Designing a minibinder for a plasmid pRiA4b ORF-3 family protein

The surface covered by this binder is made mostly of loops. It combines a stretch rich in leucine and proline near the target's N terminus with a tyrosine and a spread of arginines. The target is a plasmid pRiA4b ORF-3 family protein from an Actinomycetota bacterium, and the binder is a helical chain of 85 residues.

Target sequence: MQKTKPLQANRLPLPEMRCLSIGVTLRACTGRALTLPRPERVLIASPRHTFADLALAIDEAFGRWELGSGREYSFEDGSRAGEAVDGLRRRDLVDDRRARLYRLREGERFVYLADTGERWEHECVVVGWIDPDEVLLDGPSHPVVYQARGRNPAVVADGRPTG

Starting binder: QSFQEQLAALSSAERDIHFRLMEPLYDAVDGRVPQEEVYRQARELRREMERNGELEIIRKSDSPMLKETFELYLELLAEADEAEQ

Predicted structure:
């Protein structure tokens, strides 16, 4: 028998080496719905990126200082992903540092909640797949903001958003 | 058949198995996890699937994508066995 060869990435059953486009709308903070127009960001990511990678990019896109803390995701099928405590794997909470974006489907909606003392609620939708050449990217190493619309909410002196 | 169509064709059980198989496969090529830990995880997944009857689900599946993913996973297991020698 021949010696086994190392597994290569191009053999994995992935979307055709395309980028994933994710629309993200900041819909509420600290339980208060934001009025129109709500800030929106479109992120471009690889299907190989993790949900933790996505959370970091979303936090950055909306100007938060605490990046990647208090990460929680809720999906249409009732499943959840997020920041694992003490490294424990739980059936009802998928570790978002291991779950990857290729499990998303086009048009799928999900919620990202950043809970860092203030609860930032984001409505997310998988817009589709984008050829990297169309966005002039050489396959991003982490999710990046491709489009932005609307300003981030201003923060009052006590840390609460205005608007 | 597109990737999205193949993914949509999986039953709930097949979809769960497919993504659990993909975890060590991606870790193997991503480089964020030491290879010895990837091998350990792959071996543990094998035992879990045996205990839960999931290997039979894979065997009976009509999904070309699930079958292809399982074949890649078996290659990773073979790599893990070779590394122990």
């Amino acid at each position: 028998m021949q010696k086994t060869k190392p597994l290569q990435a191009n053999r994995l059953p992935l979307p055709e080496m395309r980028c994933l486009s994710i629309g993200v709308t900041l819909r509420a903070c600290t339980g208060r719905a934001l009025t129109l127009p709500r800030p929106e960001r479109v992120l471009i990511a690889s299907p190989r990126h993790t949900f933790a990678d996505l959370a970091l990019a979303i936090d950055e896109a909306f100007g938060r200082w605490e990046l990647g803390s208090g990460r929680e995701y809720s999906f249409e099928d009732g499943s959840r992903a997020g920041e694992a405590v003490d490294g424990l794997r739980r059936r009802d909470l998928v570790d978002d540092r291991r779950a990857r974006l290729y499990r998303l489907r086009e048009g799928e909606r999900f919620v990202y909640l950043a809970d860092t003392g203030e609860r930032w609620e984001h409505e997310c939708v998988v817009v589709g797949w984008i050829d990297p050449d169309e966005v002039l990217l050489d396959g991003p190493s982490h999710p990046v903001v491709y489009q932005a619309r609307g300003r981030n909410p201003a923060v009052v002196a006590d840390g609460r958003p205005t608007g | 058949q597109s990737f999205q169509e193949q993914l949509a064709a999986l039953s709930s059980a097949e979809r769960d198995i497919h993504f659990r198989l993909m975890e060590p496969l991606y870790d193997a090529v991503d480089g964020r996890v030491p290879q010895e830990e990837v091998y350990r995880q792959a071996r543990e997944l094998r035992r879990e699937m045996e205990r839960n009857g999931e290997l039979e689900i894979i065997r009976k599946s009509d999904s070309p994508m699930l079958k292809e993913t399982f074949e890649l996973y078996l290659e990773l297991l073979a790599e893990a066995d070779e590394a122990e020698q």

Every structure here is predicted, and every outcome comes from scoring those modelled interfaces, with nothing measured. Each mutant is made from the best design so far, called the parent, and compared with it. Swaps are always in the binder.

1. F19H with E79D is expected to be a weaker binder. In the parent, F19 on helix 2 lies against target Y102 and R103, and E79 on helix 5 touches target P6. Histidine is more polar than phenylalanine, and aspartate is shorter than glutamate. Either could loosen the fit, but the mutant cannot be placed reliably on the target.

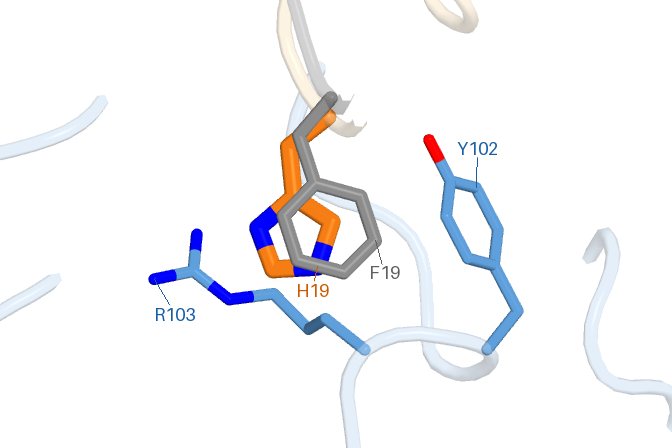
F19H beside target Y102 and R103, with the old side chain in gray, the new one in orange and target residues in blue. In every panel, a dashed line is a polar contact in that particular model; the discussion ignores those that don't recur across predictions.

2. L72Q with E82Q is inferior by the score. The parent's L72 rests on target R11 and L12, while E82 touches target K3 and hydrogen bonds to T4. A polar amide may suit the leucine's site poorly, though the mutant's model is too uncertain to show this.

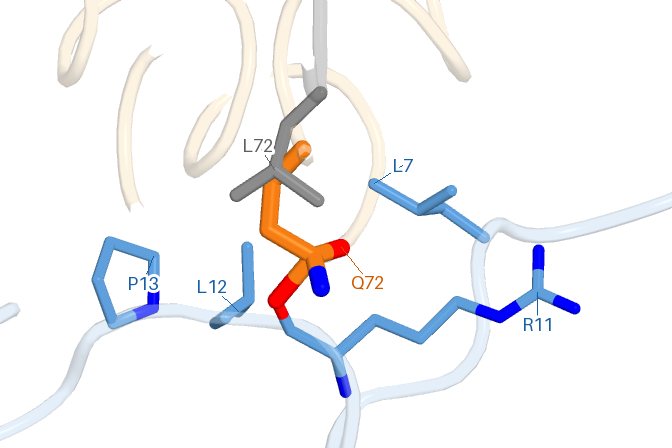
L72Q with target L7, R11, L12 and P13.

3. E82T alone scores about level with the parent, which is retained. The shorter threonine gives up the contacts with target K3 and T4 and forms no lasting replacement. Those interactions therefore seem to contribute little.

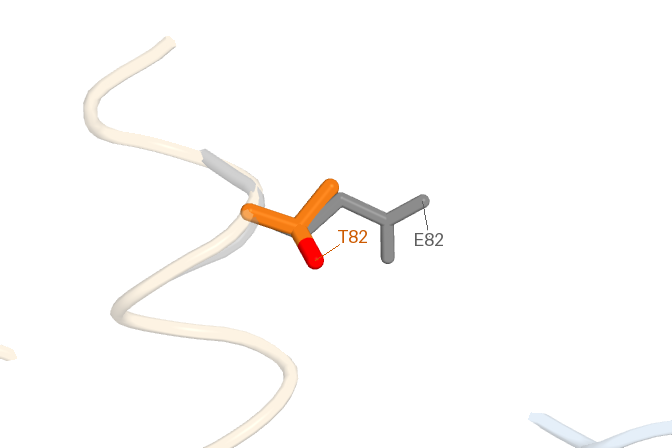
E82T, with the old binder laid onto the new pose and no target residue near enough to draw.

4. Combining F3L and D30A gives a predicted weaker binder. In the parent, F3 covers target L14 and P15, and D30 forms a salt bridge with target R100. The swaps remove an aromatic ring and a charge together, and no dependable arrangement emerges, so their effects cannot be separated.

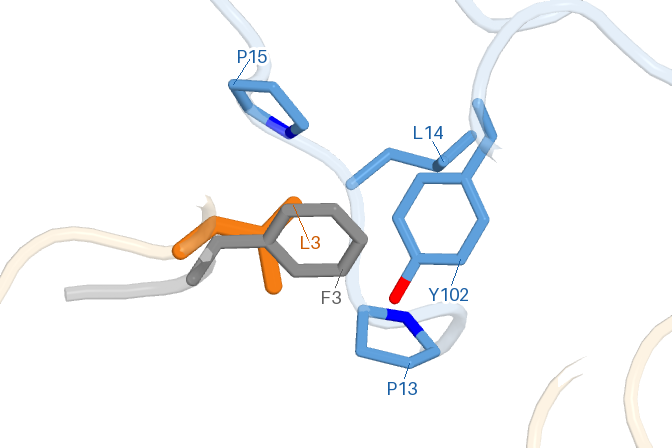
F3L near target P13, L14, P15 and Y102.

5. E23K with L72R is inferior to the parent by the score. Binder E23 pairs with target R98, and binder L72 sits against target R11 and L12. Both swaps put positive charge where an arginine is nearby. Repulsion is plausible, but the mutant's placement is unresolved.

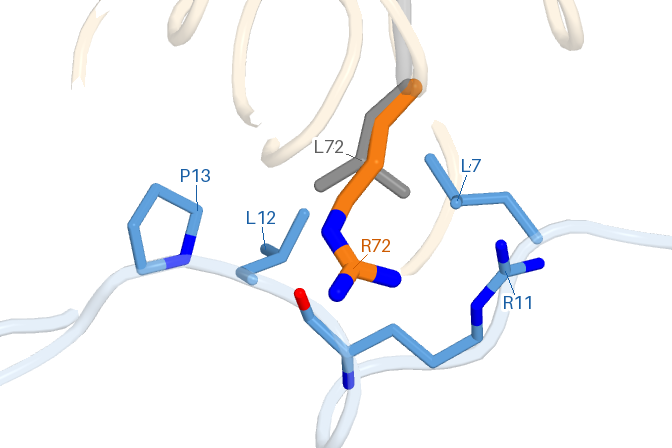
L72R laid onto the parent's pose, with target L7, R11, L12 and P13.

6. A8D is expected to be a stronger binder and becomes the parent. The alanine on helix 1 has no consistent partner, whereas aspartate forms a salt bridge with target R105. This pairing apparently outweighs the loss of packing between binder Q4 and target W129, and between binder V29 and target L7.

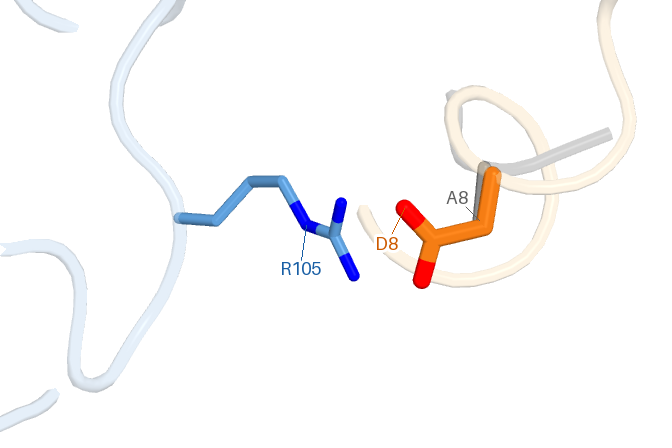
A8D beside target R105.

7. S2E with D30S is far inferior by the score. The parent's S2, in a loop, only grazes target E16, while D30 pairs with target R100. The mutant has no trustworthy bound model. Both mutants that remove D30 fare poorly, which suggests that its charge matters, although here E2 might also repel target E16.

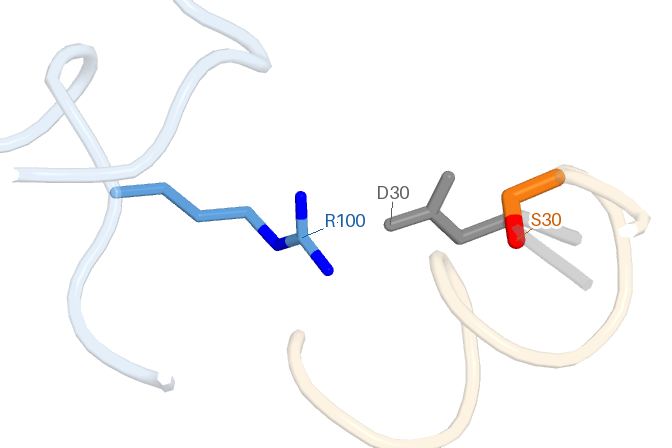
D30S beside target R100.

8. E23D with Q41F yields a predicted stronger binder, and both swaps carry forward. The parent's E23 touches target R98 and forms a salt bridge with R103. The shorter D23 keeps that bridge and adds hydrogen bonding to target Y102. On helix 3, F41 still lies against target R98 but lacks glutamine's hydrogen bond. Binder D8 loses its bridge to target R105. The new bonding to the tyrosine may explain the gain, but neither swap is tested alone.

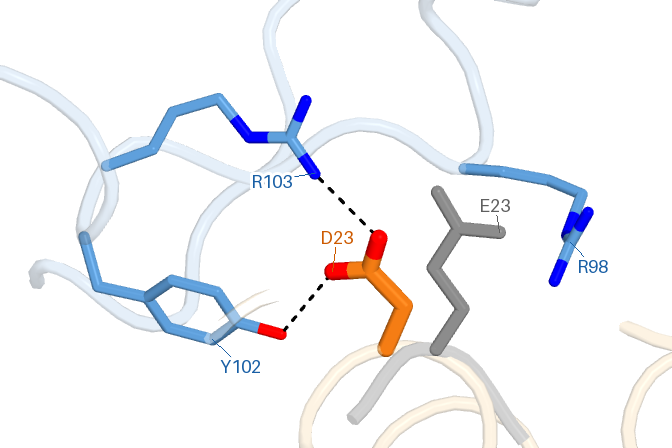
E23D among target R98, Y102 and R103.

9. Q4E is superior by the score and is kept. The glutamine on helix 1 just brushes target W129, and the glutamate holds no steady contact in this model, so contacts do not explain the gain. Added negative charge may simply suit an arginine-rich surface.

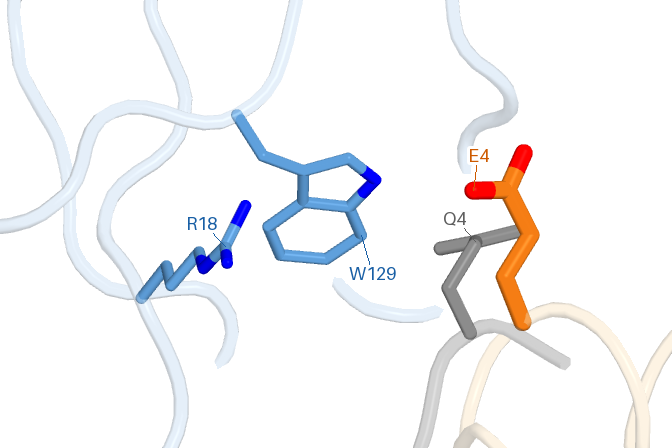
Q4E with target R18 and W129.

10. R15W is expected to be a much weaker binder. Binder R15, on helix 2, lies against target R105 despite their like charges. Tryptophan removes that repulsion and touches both R103 and R105 on the target, so the contacts leave the loss unexplained. An awkward-looking charge pair is not always safe to replace with a bulky ring.

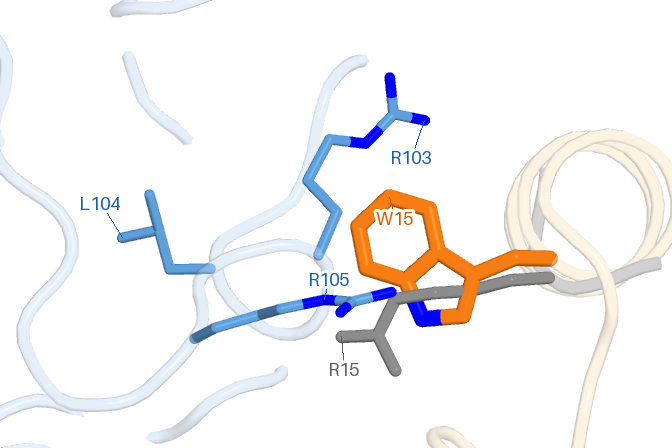
R15W beside target R103, L104 and R105.

11. D23R with V29K comes out far inferior by the score. In the parent, D23 bonds to target Y102 and R103, and V29 nestles against target Q8, A9 and L12. The mutant sits differently, with R23 close to the like-charged target R100 and K29 against target L14. Reversing one charge and adding another at a nonpolar contact probably makes the original arrangement unfavorable.

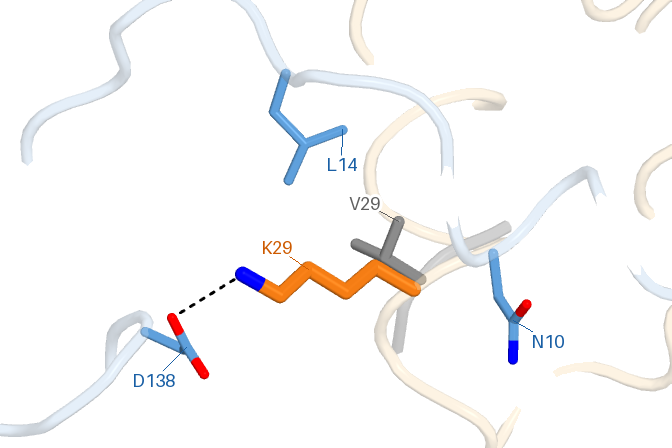
V29K with target N10, L14 and D138, the old binder laid onto the new pose.

12. With L25F, weaker binding is expected. Either side chain on helix 2 touches target L7 and L12, but in the mutant, binder V29 loses target Q8 and L12, and binder E79 loses target P6. The larger ring seems to hold nearby parts of the interface apart.

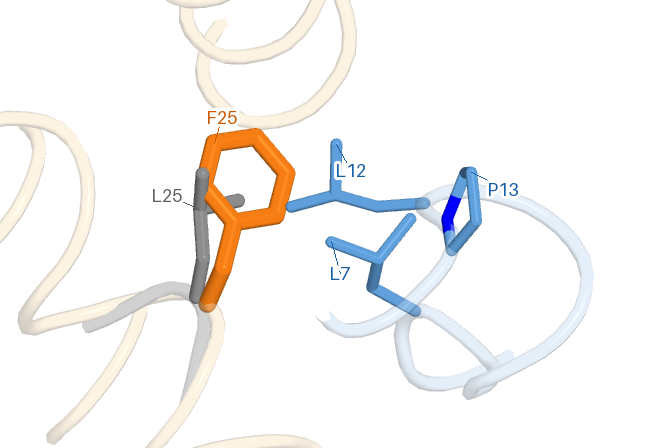
L25F against target L7, L12 and P13.

13. L7A with P24T is superior by the score and becomes the parent. Binder position 7 makes no persistent target contact before or after. P24 has none either, but T24 hydrogen bonds to target R98, and binder E4 now touches and hydrogen bonds to target W129. Removing a proline may also steady helix 2, though each swap's share is unknown.

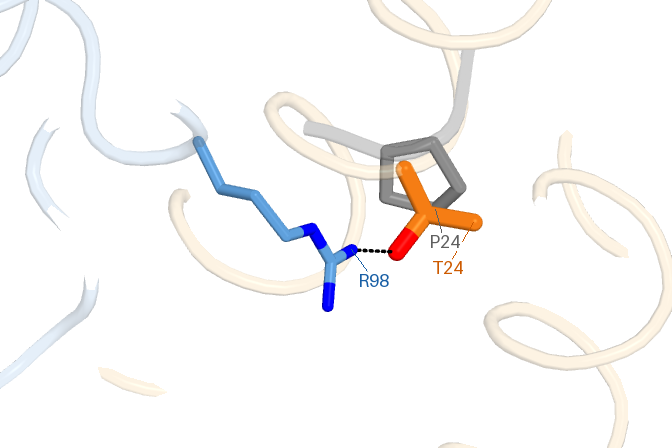
P24T beside target R98.

14. E79S leaves predicted binding essentially unchanged and is not adopted. The glutamate rests on target T4 and P6 and hydrogen bonds to the backbone of target L7. Serine keeps none of this, and binder E82 also loses its packing on target K3. As with E82T, contacts at this end of helix 5 appear dispensable.

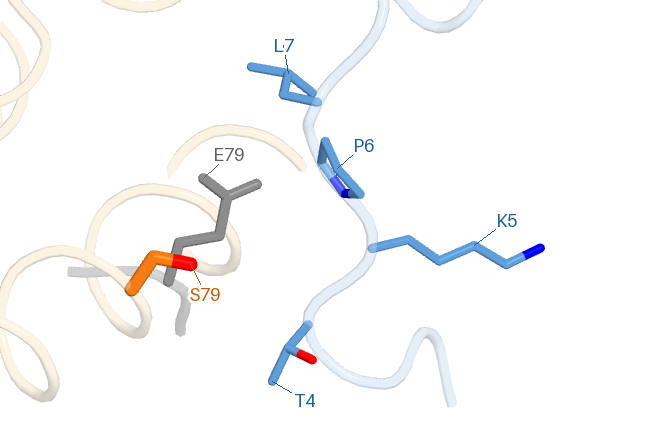
E79S near target T4, K5, P6 and L7.

15. By the score, M22F is inferior. Both residues lie against target P13, L14 and Y102 and keep a backbone hydrogen bond to that tyrosine, so the contacts offer no explanation. Flexible methionine may fill this space better than a rigid ring.

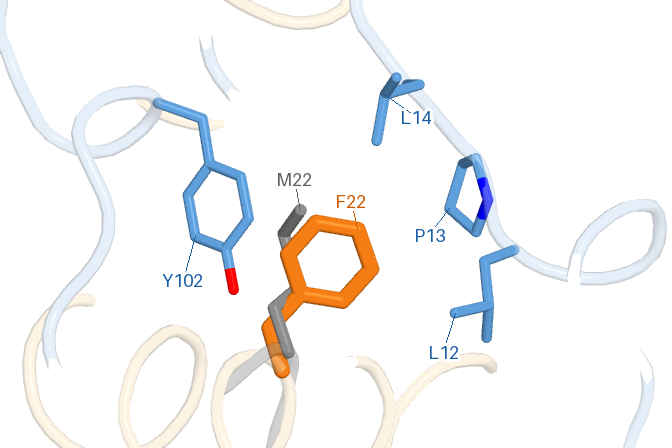
M22F among target L12, P13, L14 and Y102.

16. F19S with L25N is expected to be a far weaker binder. S19 retains target R103 but loses Y102, and N25 retains target L7 but loses L12. Elsewhere, binder F3 trades target L14 for M17, binder E4 loses its hydrogen bond to target W129, and binder L72 gains target L7. These polar replacements probably strip helix 2 of useful hydrophobic packing.

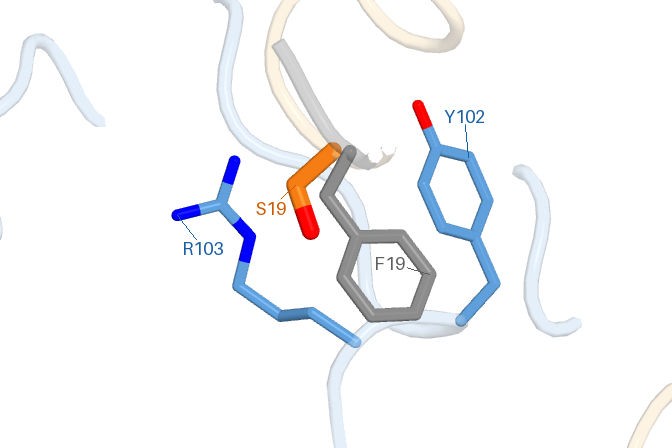
F19S beside target Y102 and R103.

17. D23R with Y26R is greatly inferior by the score. The parent's D23 engages target R98, Y102 and R103, while Y26 lies among target L12, R48, R100 and Y102. New arginines would probably be repelled here, although the mutant gives no credible pose in which to check.

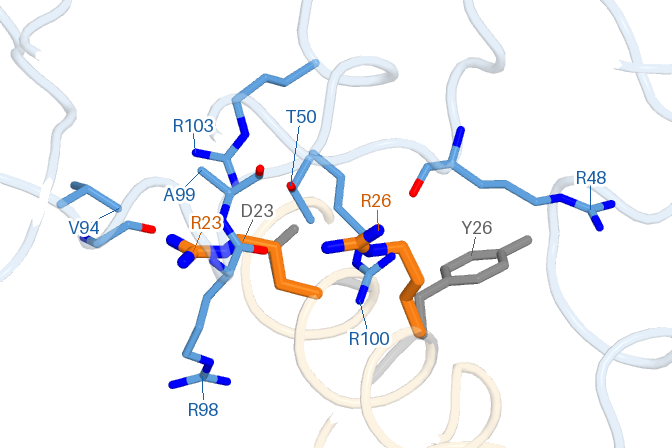
Y26R and D23R laid onto the parent's pose, with target residues including R48, R98, R100 and R103.

The best design is mutant 13, which carries Q4E, L7A, A8D, E23D, P24T and Q41F. It is expected to be a far stronger binder than the starting design, and its interface is predicted with confidence. In that model, binder E4 pairs with target R18, and binder D8 again pairs with target R105.

Final binder: QSFEEQADALSSAERDIHFRLMDTLYDAVDGRVPQEEVYRFARELRREMERNGELEIIRKSDSPMLKETFELYLELLAEADEAEQ

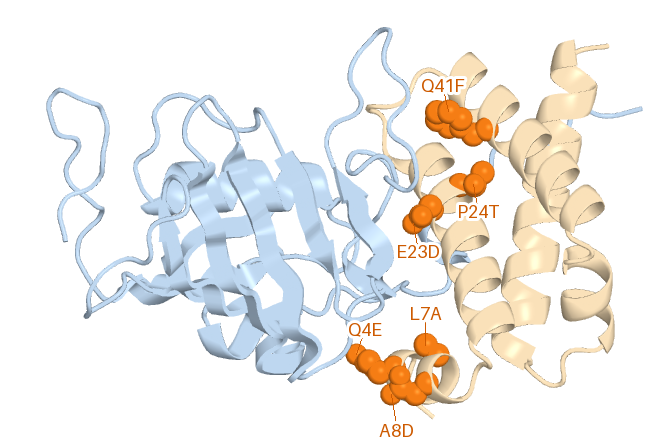
The final complex, with the target in pale blue, the binder in pale orange and side chains that differ from the start as orange spheres.

The predictions favor a binder whose helix 2 offers well-fitted hydrophobic side chains alongside acidic ones. Aromatic F19 and Y26, flexible M22, and aliphatic L25 and V29 cover target Y102 and the stretch from L7 to L14, with support from binder F3 and L72. Shape counts, since phenylalanine is disfavored at both 22 and 25.

Around this core, the favored design meets the target's arginines with acids at binder positions 4, 8, 23 and 30, and at the untested 27 and 75. Binder T24 offers a hydrogen bond to target R98, and F41 lies against the same residue. Binder positions 79 and 82 each tolerate a small polar residue. The models argue against tryptophan at 15 and, on the less direct evidence of paired swaps, against removing D30, making the hydrophobic contacts polar, or adding positive charge to the binding face.